A protein surface that mixes lysines with small hydrophobic residues poses an awkward chemical problem. A binder has to strip water from the greasy patches while leaving the nearby positive charges either solvated or paired. One such surface belongs to a bacterial serine O-acetyltransferase, and here an antibody Fv was edited against it. Every structure and every effect on binding below was computed, and none was measured.

The target sequence: MGKNTVFSHKGLGVVIGHDTIIGDNCKILHNVTIGGRAGIRANPIIGDNVLIGAGAILLGDIIIGNNVKIGAGSVVVKDIPNNQVVVGNPAKPIKK

The starting Fv: VH: EVQLVQSGAEVKKPGESLRISCKGSGYKDDINIYEWVRQMPGKGLEWMGDIDLTNSDTNYSPSFQGHVTISADKSISTAYLQWSSLKASDTAMYYCARLLFINNELYSYWGQGTLVTVSS VL: DIVMTQTPLSLPVTPGEPASISCKSSQSLLDDNSGDNLLTWYLQKPGQSPQLLIYWESTRTSGVPDRFSGSGSGTDFTLKISRVEAEDVGVYYCQNNYSIPLTFGQGTKLEIK

Computed backbone of the complex, before any changes:
Amino acid sequence: MGKNTVFSHKGLGVVIGHDTIIGDNCKILHNVTIGGRAGIRANPIIGDNVLIGAGAILLGDIIIGNNVKIGAGSVVVKDIPNNQVVVGNPAKPIKK
Amino acid sequence: EVQLVQSGAEVKKPGESLRISCKGSGYKDDINIYEWVRQMPGKGLEWMGDIDLTNSDTNYSPSFQGHVTISADKSISTAYLQWSSLKASDTAMYYCARLLFINNELYSYWGQGTLVTVSS
Amino acid sequence: DIVMTQTPLSLPVTPGEPASISCKSSQSLLDDNSGDNLLTWYLQKPGQSPQLLIYWESTRTSGVPDRFSGSGSGTDFTLKISRVEAEDVGVYYCQNNYSIPLTFGQGTKLEIK
Repeated sequence: MGKNTVFSHKGLGVVIGHDTIIGDNCKILHNVTIGGRAGIRANPIIGDNVLIGAGAILLGDIIIGNNVKIGAGSVVVKDIPNNQVVVGNPAKPIKK
Repeated sequence: EVQLVQSGAEVKKPGESLRISCKGSGYKDDINIYEWVRQMPGKGLEWMGDIDLTNSDTNYSPSFQGHVTISADKSISTAYLQWSSLKASDTAMYYCARLLFINNELYSYWGQGTLVTVSS
Repeated sequence: DIVMTQTPLSLPVTPGEPASISCKSSQSLLDDNSGDNLLTWYLQKPGQSPQLLIYWESTRTSGVPDRFSGSGSGTDFTLKISRVEAEDVGVYYCQNNYSIPLTFGQGTKLEIK
């Protein structure tokens, strides 16, 4: 867990797999899930200054770049380059 | 429902300062980026910049960098657009806008606009 | 900066007939990772704020009639209206969402003849 990374609502409903790496200055809203898929271990790596919207689900051995914003309820199953705003299931950039 | 309400019309003289506002309501748990768009009389839309109310990250169009200041007060869900010294060429309609992603669809919400008139 | 060029700038149309608006970008708007073009279309009806029509080049937002369709690739984009109605009058703008500044095209004013 990086420096100054915070969980909104004291982490209500947040589930984070043991092997997850989260960088500095991130904000993780409530009901976020980060981890592996059904019985498969994963090592998600989340960069710095990442905003993860309420109810978002991040799955697998994915790498999330720095300064990424993930919209509420999004399902992230692929790597996200730096400096993107992504939404949807599957998550896709709406602007850069 | 989701609304963006902007401050009222302004009549100013060149050299005066001004701050206009855009207050959002109705939805909190998503992307919290407010954009400012200028429309000069009879002209098209111009993207001025944006701000993320969550962390105050701000982007400017090079055309407006140094001429305007974009800021926010997260506690009241409000974005601001500010000039320290207005020019007659700042006469325009100014819109704020916000994107929301709800039920796997993208929605765009726009304020009603703030008319700024700058004349001697 | 990405320059967005719309043609025509003025488009008089007879009600019930089709309309087509071109938008060209000076650089590709294709996001290689997602395969989506990051291009948005707006309509500004007379006296109103702009409203979103289409995002990701061809995806209509909720409430937009299916007579509106978007298409294109990379740098060349088209908005089509299969049968123009009186309520479609206004100025249409394309917008680059690929990189800041998120520039707009000049606008295409659609009018009833």

Heavy and light chain residues carry the prefixes H: and L:, and unprefixed residues belong to the target. Numbering runs sequentially along each chain, without an antibody numbering scheme. Each edit was made on the best design so far, called the working design, and compared with it.

The first design was H:p.Asn104Tyr, in CDR-H3, where the asparagine only grazed Gly88 and Asn89. Its predicted binding came out about level with the working design. The tyrosine did settle against Asn89, but a ring laid on a polar loop residue probably buries little of value. The edit was not kept.

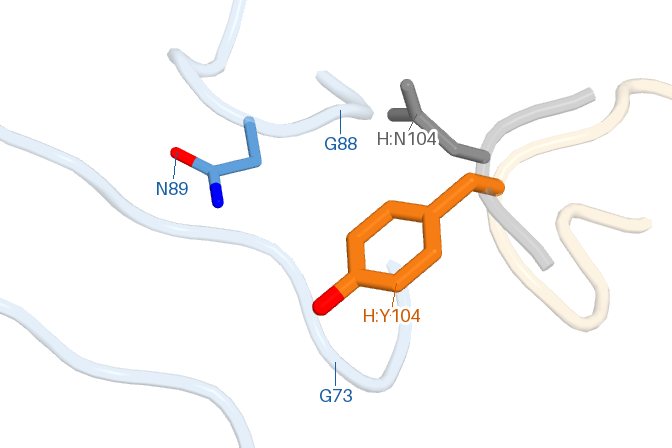
H:p.Asn104Tyr near Gly73, Gly88 and Asn89, with the old side chain in gray, the new one in orange and target residues in blue. These views use one predicted model apiece and draw its polar contacts as dashes; the text follows the consensus of the predictions, so the two can differ.

Next came H:p.Asp50Phe + L:p.Tyr98Trp. The CDR-H2 aspartate formed a salt bridge with Lys95, and the CDR-L3 tyrosine lay against Lys96. With both introduced, the modelled complex was weaker. The phenylalanine found no stable partner and the tryptophan hardly reached Lys96, although H:Leu99 now met Lys95. Losing the charge pair is a plausible cause, but the two edits could not be separated.

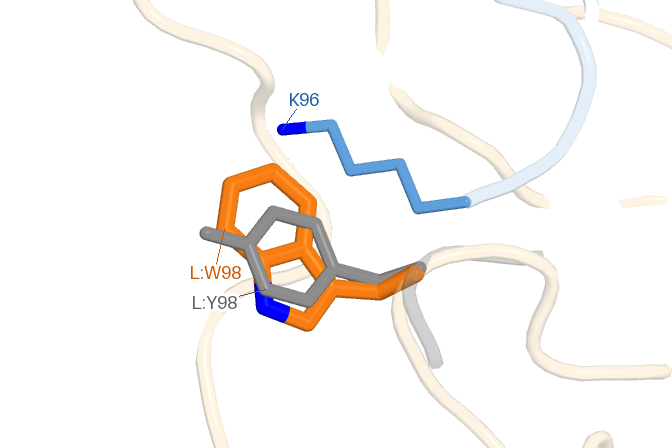
L:p.Tyr98Trp shown with Lys96.

H:p.Asp30Gln changed a CDR-H1 residue that rested on Ala72 and hydrogen-bonded to its backbone. Introducing it left predicted affinity essentially unchanged. The glutamine kept only a faint touch on Ala72, while H:Ile31 picked up Val87. Either the hydrogen bond was worth little or the new packing offset its loss. The aspartate stayed.

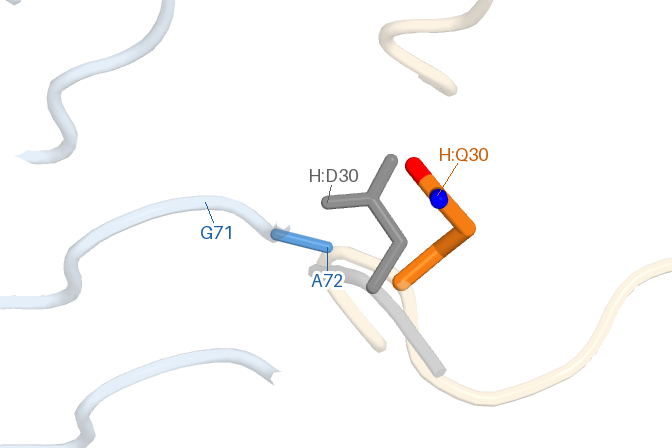
H:p.Asp30Gln shown with Gly71 and Ala72.

In CDR-L1, L:p.Asn33Gly removed a side chain that brushed Lys78 and Pro81. Computed affinity held steady. The glycine retained a slight contact with Lys78, suggesting that the asparagine had contributed little at this edge of the site. The working design remained as it was.

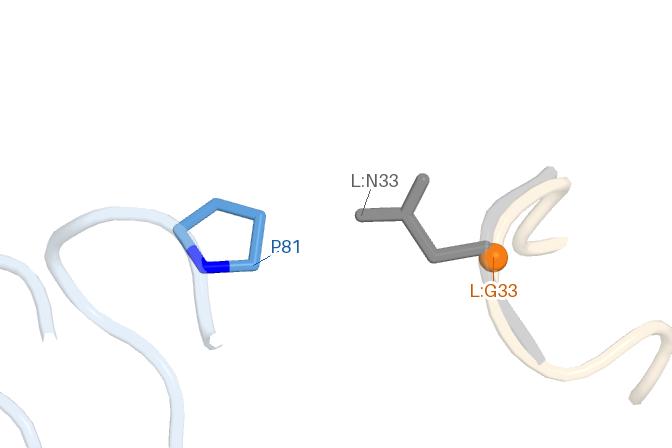
L:p.Asn33Gly shown with Pro81.

L:p.Leu38Glu put an acid in place of a CDR-L1 leucine that sat against Pro93 and Lys96. This binder was predicted to rank far below the working design. The glutamate still met Pro93 but did not pair with Lys96, and L:Asp31 lost its own packing and salt bridge with that lysine. A carboxylate is costly to bury, and this spot probably needed a nonpolar side chain despite the positive charge nearby.

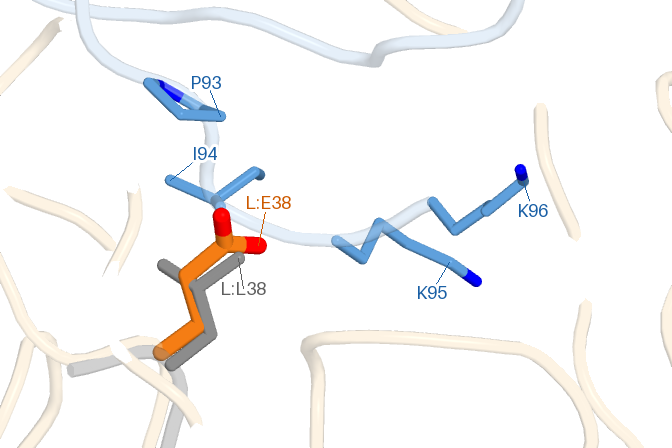
L:p.Leu38Glu shown with Pro93, Ile94, Lys95 and Lys96.

L:p.Leu38Trp replaced the same leucine, between Pro93 and Lys96, with a large aromatic. The variant showed much poorer predicted binding. It could not be placed on the target with confidence, so there were no reliable contacts to read. Together with the glutamate, it suggested a snug space that tolerates neither charge nor bulk.

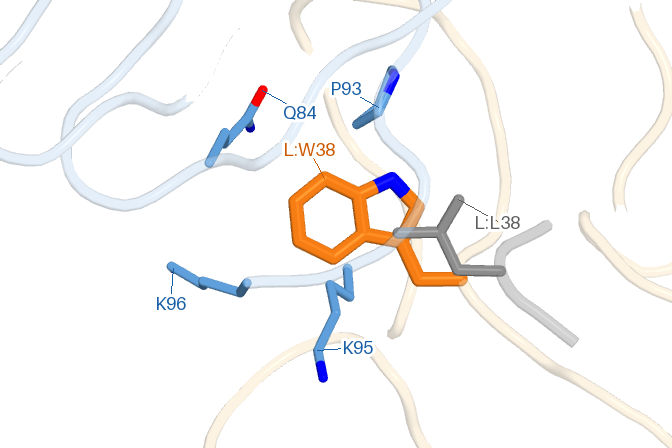
L:p.Leu38Trp shown with Gln84, Pro93, Lys95 and Lys96.

L:p.Ile100Gln altered a CDR-L3 residue in glancing contact with Lys96. Its predicted binding placed it above the working design, and it was carried forward. The glutamine was just as marginal a contact, and L:Trp56 lost its packing on Pro93, so the contacts do not explain the gain. An amide may simply suit the surroundings of a lysine better than a hydrocarbon does.

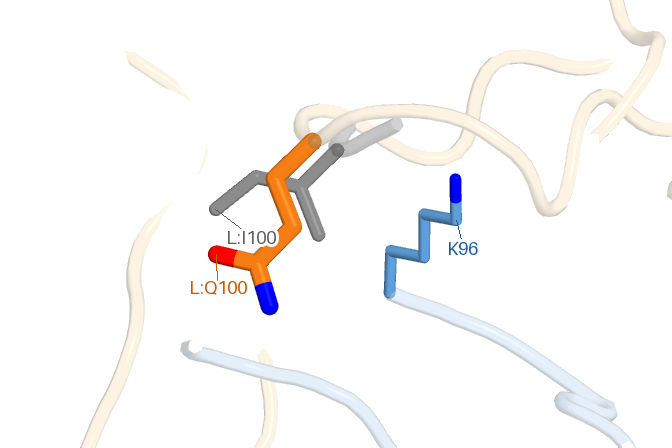
L:p.Ile100Gln shown with Lys96.

Back in CDR-H1, H:p.Ile33Pro replaced an isoleucine that leaned on Lys69. The modelled complex was far weaker. The proline met Lys95 instead, while H:Asp29 left His30 and H:Asp30 lost both its packing and its hydrogen bond at Ala72. Proline restricts the backbone and has no amide hydrogen, so it may have reshaped the loop and displaced its neighbours.

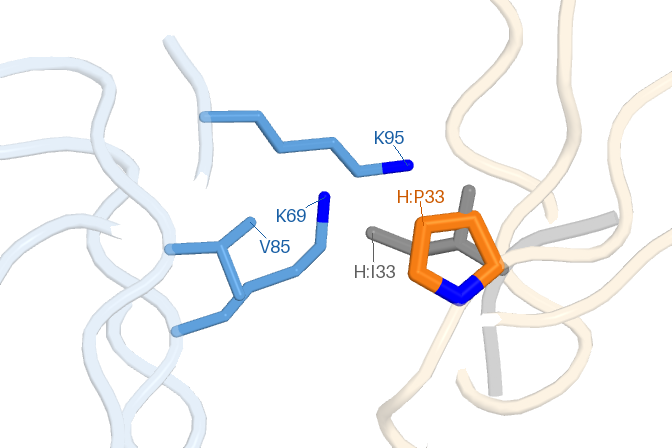
H:p.Ile33Pro shown with Lys69, Val85 and Lys95.

L:p.Tyr98Arg exchanged the ring lying against Lys96 for a long, basic side chain. This decreased predicted affinity. The arginine still lay along Lys96 but brought a positive charge close to it. L:Asp31 also lost its packing on that lysine, and H:Asp29 slipped off His30. Repulsion is the likeliest reason, since tyrosine had offered a surface for the lysine's methylenes without any like charge.

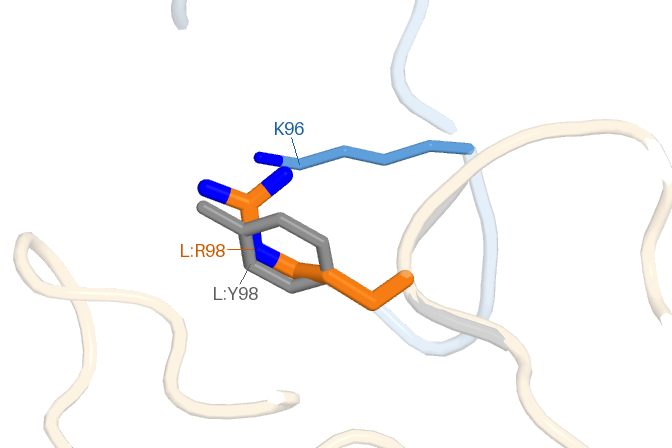
L:p.Tyr98Arg shown with Lys96.

H:p.Asn55Leu changed a CDR-H2 residue that scarcely reached Lys69. Computed affinity went up, and this became the working design. The leucine packed against Leu51, probably covering hydrophobic surface that the asparagine had left unused. CDR-H1 shifted too: H:Asp29 left His30, and H:Asp30 moved from Ala72 to Leu29 and Gly53, with a hydrogen bond to the backbone of Ala54. That rearrangement may have contributed.

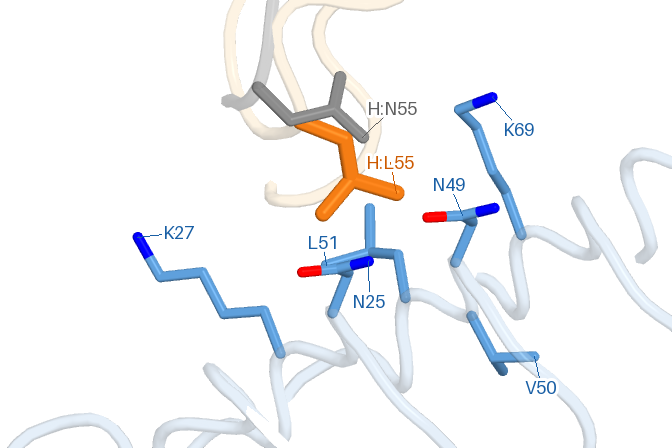
H:p.Asn55Leu shown with Asn25, Lys27, Asn49, Val50, Leu51 and Lys69.

H:p.Ser108Glu added a charge at a CDR-H3 position with no lasting target contact. The binder was predicted to rank below the working design. The glutamate did not reach the target either. Elsewhere, H:Ile31 lost Lys69, while H:Asp30 met Ala72, L:Tyr55 met Ile94 and L:Trp56 met Pro93. These scattered changes give no clear explanation, and any effect was presumably indirect.

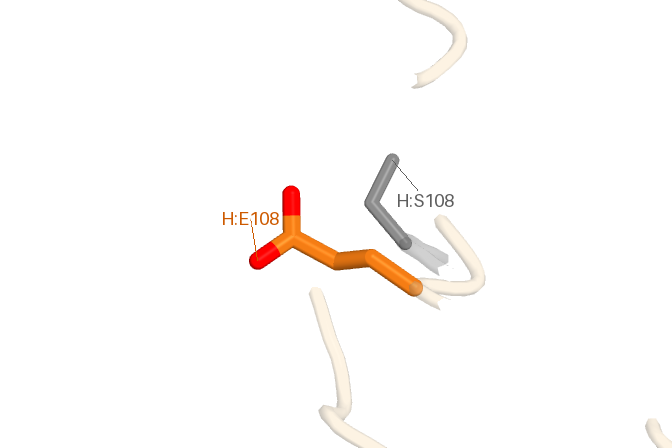
H:p.Ser108Glu, with no target residue close enough to be drawn.

L:p.Leu38Ile + L:p.Trp56Tyr paired two conservative edits. The leucine touched Pro93 and Lys96, while the CDR-L2 tryptophan covered Val87, Lys92 and Ile94 and hydrogen-bonded to the Pro93 backbone. The variant showed about the same predicted binding and was set aside. The isoleucine held Pro93 but not Lys96. The tyrosine gave up Val87, packed on Lys92, Pro93 and Ile94, and preserved the hydrogen bond, while L:Asn33 gained one to the Asp79 backbone. Similar chemistry at both positions seemed able to do a similar job.

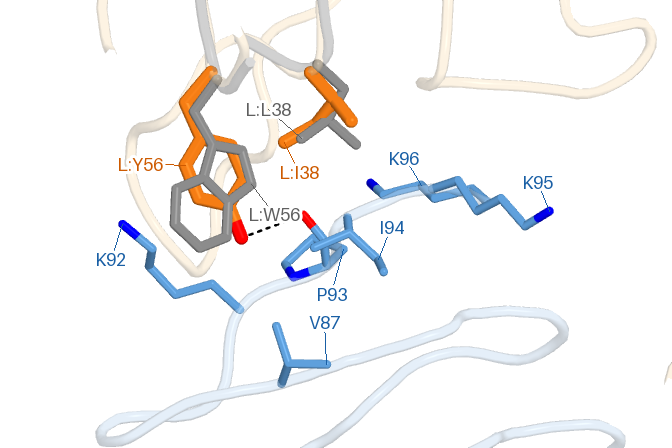
L:p.Leu38Ile + L:p.Trp56Tyr shown with Val87 and the stretch from Lys92 to Lys96.

H:p.Leu55Asn + L:p.Asn33Gln restored the asparagine where leucine had been resting on Leu51, and lengthened a light chain residue that by then had a backbone hydrogen bond with Lys78. Predicted binding fell below that of the working design. H:Asn55 only skimmed Leu51 and Lys69, L:Gln33 lay on Pro81, and CDR-H1 returned to its earlier contacts with His30 and Ala72. This fitted the earlier benefit of leucine, though the glutamine may share responsibility.

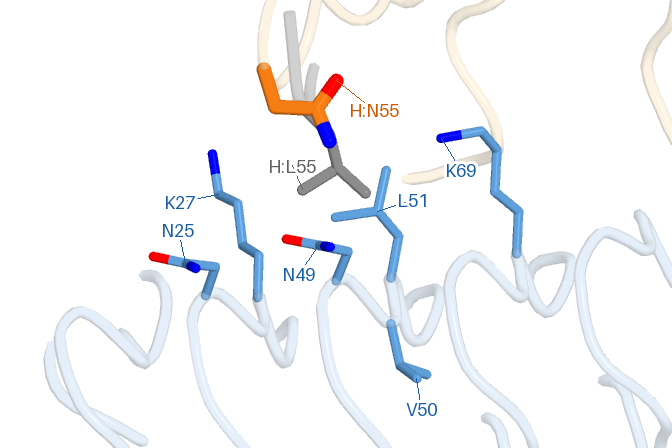
H:p.Leu55Asn shown with Asn25, Lys27, Asn49, Val50, Leu51 and Lys69.

H:p.Phe101Trp enlarged the CDR-H3 ring that covered Val87 and Gly88. The modelled complex was about as tight as before. The tryptophan covered the same residues, and H:Ile31 lost a contact with Ile70. The patch apparently accepted either aromatic, with no reward for extra size, and the phenylalanine stayed in place.

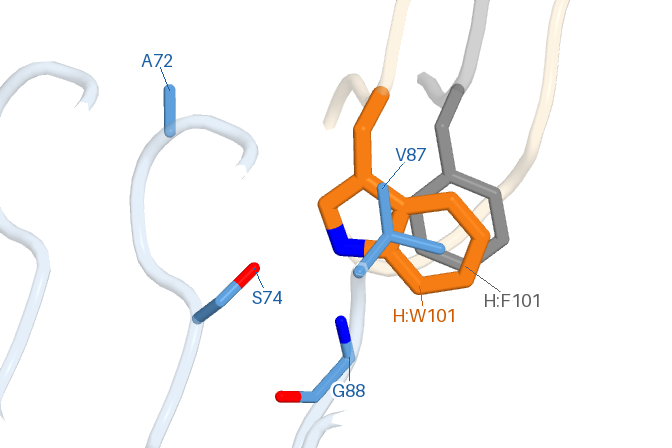
H:p.Phe101Trp shown with Ala72, Ser74, Val87 and Gly88.

H:p.Asp50Tyr revisited the aspartate paired with Lys95, this time on its own. It lowered predicted affinity. The salt bridge was gone, and the tyrosine made only a passing contact with Lys69. Both designs with an aromatic here had now lost ground, which suggested that Lys95 needs a counter-charge more than a ring.

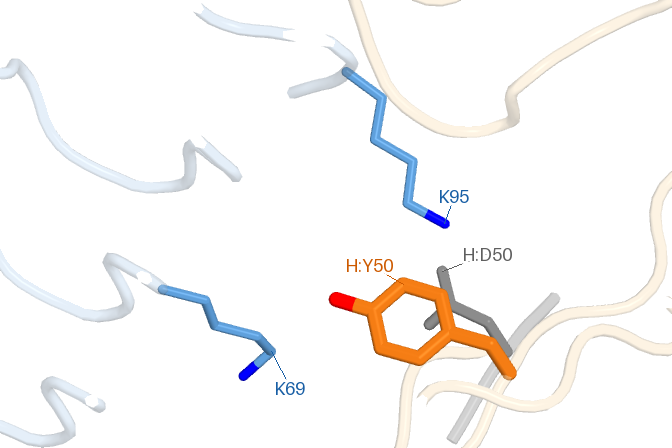
H:p.Asp50Tyr shown with Lys69 and Lys95.

H:p.Ile31Leu swapped isomers at a CDR-H1 position then touching Lys69, Ile70, Gly71 and Val85. Computed affinity hardly moved, and the edit was dropped. The leucine kept all of these except Ile70, so the exact branching seemed unimportant. H:Asp30 lost its contacts with Leu29, Gly53 and Ala54, while H:Asp29 took up Leu29, His30 and a backbone-to-backbone hydrogen bond with Ala54.

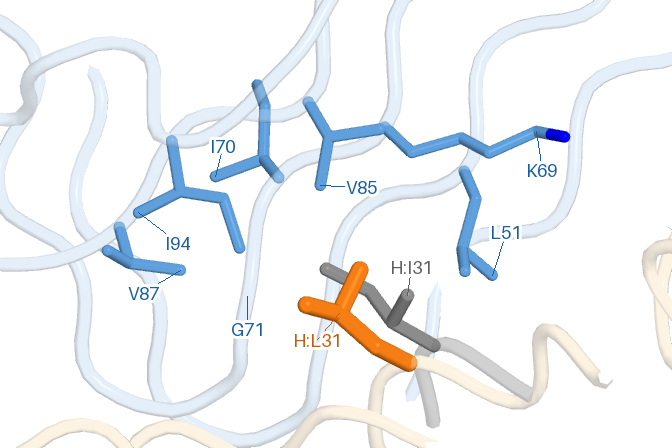
H:p.Ile31Leu shown with Leu51, Lys69, Ile70, Gly71, Val85, Val87 and Ile94.

H:p.Asp30Gly + H:p.Phe101Trp removed the side chain that lay on Leu29 and Gly53 and bonded to the Ala54 backbone, and again enlarged the ring over Val87 and Gly88. This binder was predicted to rank above the working design and replaced it. The glycine lightly touched Leu29, Leu51, Gly53 and Ala72, and the tryptophan held Val87 and Gly88. H:Asp29 formed a backbone-to-backbone hydrogen bond with Ala54, L:Trp56 regained Pro93, and H:Ile31 lost Lys69 and Ile70.

Because the tryptophan alone had been neutral, the glycine probably mattered, by itself or in combination. It may have relaxed the loop or spared a polar side chain from burial, which the earlier glutamine would not have done. The Ala54 hydrogen bond seems insufficient as an explanation, since it had also appeared with H:p.Ile31Leu.

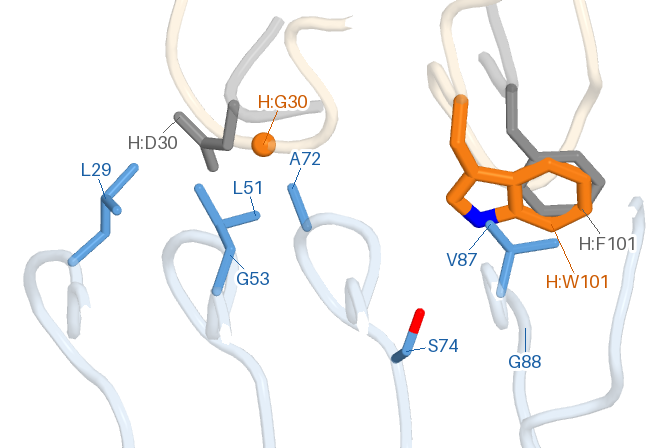
H:p.Asp30Gly + H:p.Phe101Trp shown with Leu29, Leu51, Gly53, Ala72, Ser74, Val87 and Gly88.

That design was the best overall, carrying H:p.Asp30Gly + H:p.Asn55Leu + H:p.Phe101Trp + L:p.Ile100Gln. Its interface was modelled with confidence, and its predicted binding was far better than that of the starting Fv.

Its sequence: VH: EVQLVQSGAEVKKPGESLRISCKGSGYKDGINIYEWVRQMPGKGLEWMGDIDLTLSDTNYSPSFQGHVTISADKSISTAYLQWSSLKASDTAMYYCARLLWINNELYSYWGQGTLVTVSS VL: DIVMTQTPLSLPVTPGEPASISCKSSQSLLDDNSGDNLLTWYLQKPGQSPQLLIYWESTRTSGVPDRFSGSGSGTDFTLKISRVEAEDVGVYYCQNNYSQPLTFGQGTKLEIK

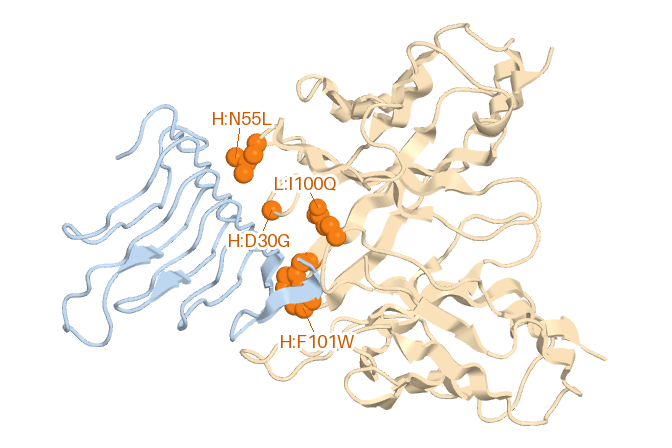
The final complex, with the target in pale blue, the binder in pale orange and side chains that differ from the start as orange spheres.

The predictions favored a binder that meets this target's lysines with well-placed acids. In the final model, H:Glu35 and H:Asp50 paired with Lys95, H:Asp52 and H:Asp57 with Lys69, L:Asp36 with Lys92, and L:Asp31 with Lys96. Of these, only H:Asp50 was tested directly.

Between the charges, they favored nonpolar side chains that fit: leucine at H:55 against Leu51, a medium aliphatic residue at H:31 over Gly71 and Val85, and another at L:38 against Pro93. Aromatics suited H:101 over Val87 and Gly88, L:98 along Lys96, and L:56, where the ring also supplied a hydrogen bond to the Pro93 backbone. Glutamine was preferred at L:100, and glycine at H:30 alongside H:Trp101.

The predictions argued against charge or bulk at L:38, proline at H:33, a positive charge at L:98 and a ring in place of H:Asp50. Extra acid was no general remedy for a lysine-rich surface, as glutamate fared worse at both L:38 and H:108. Negative charge appeared useful where it could actually pair with a lysine.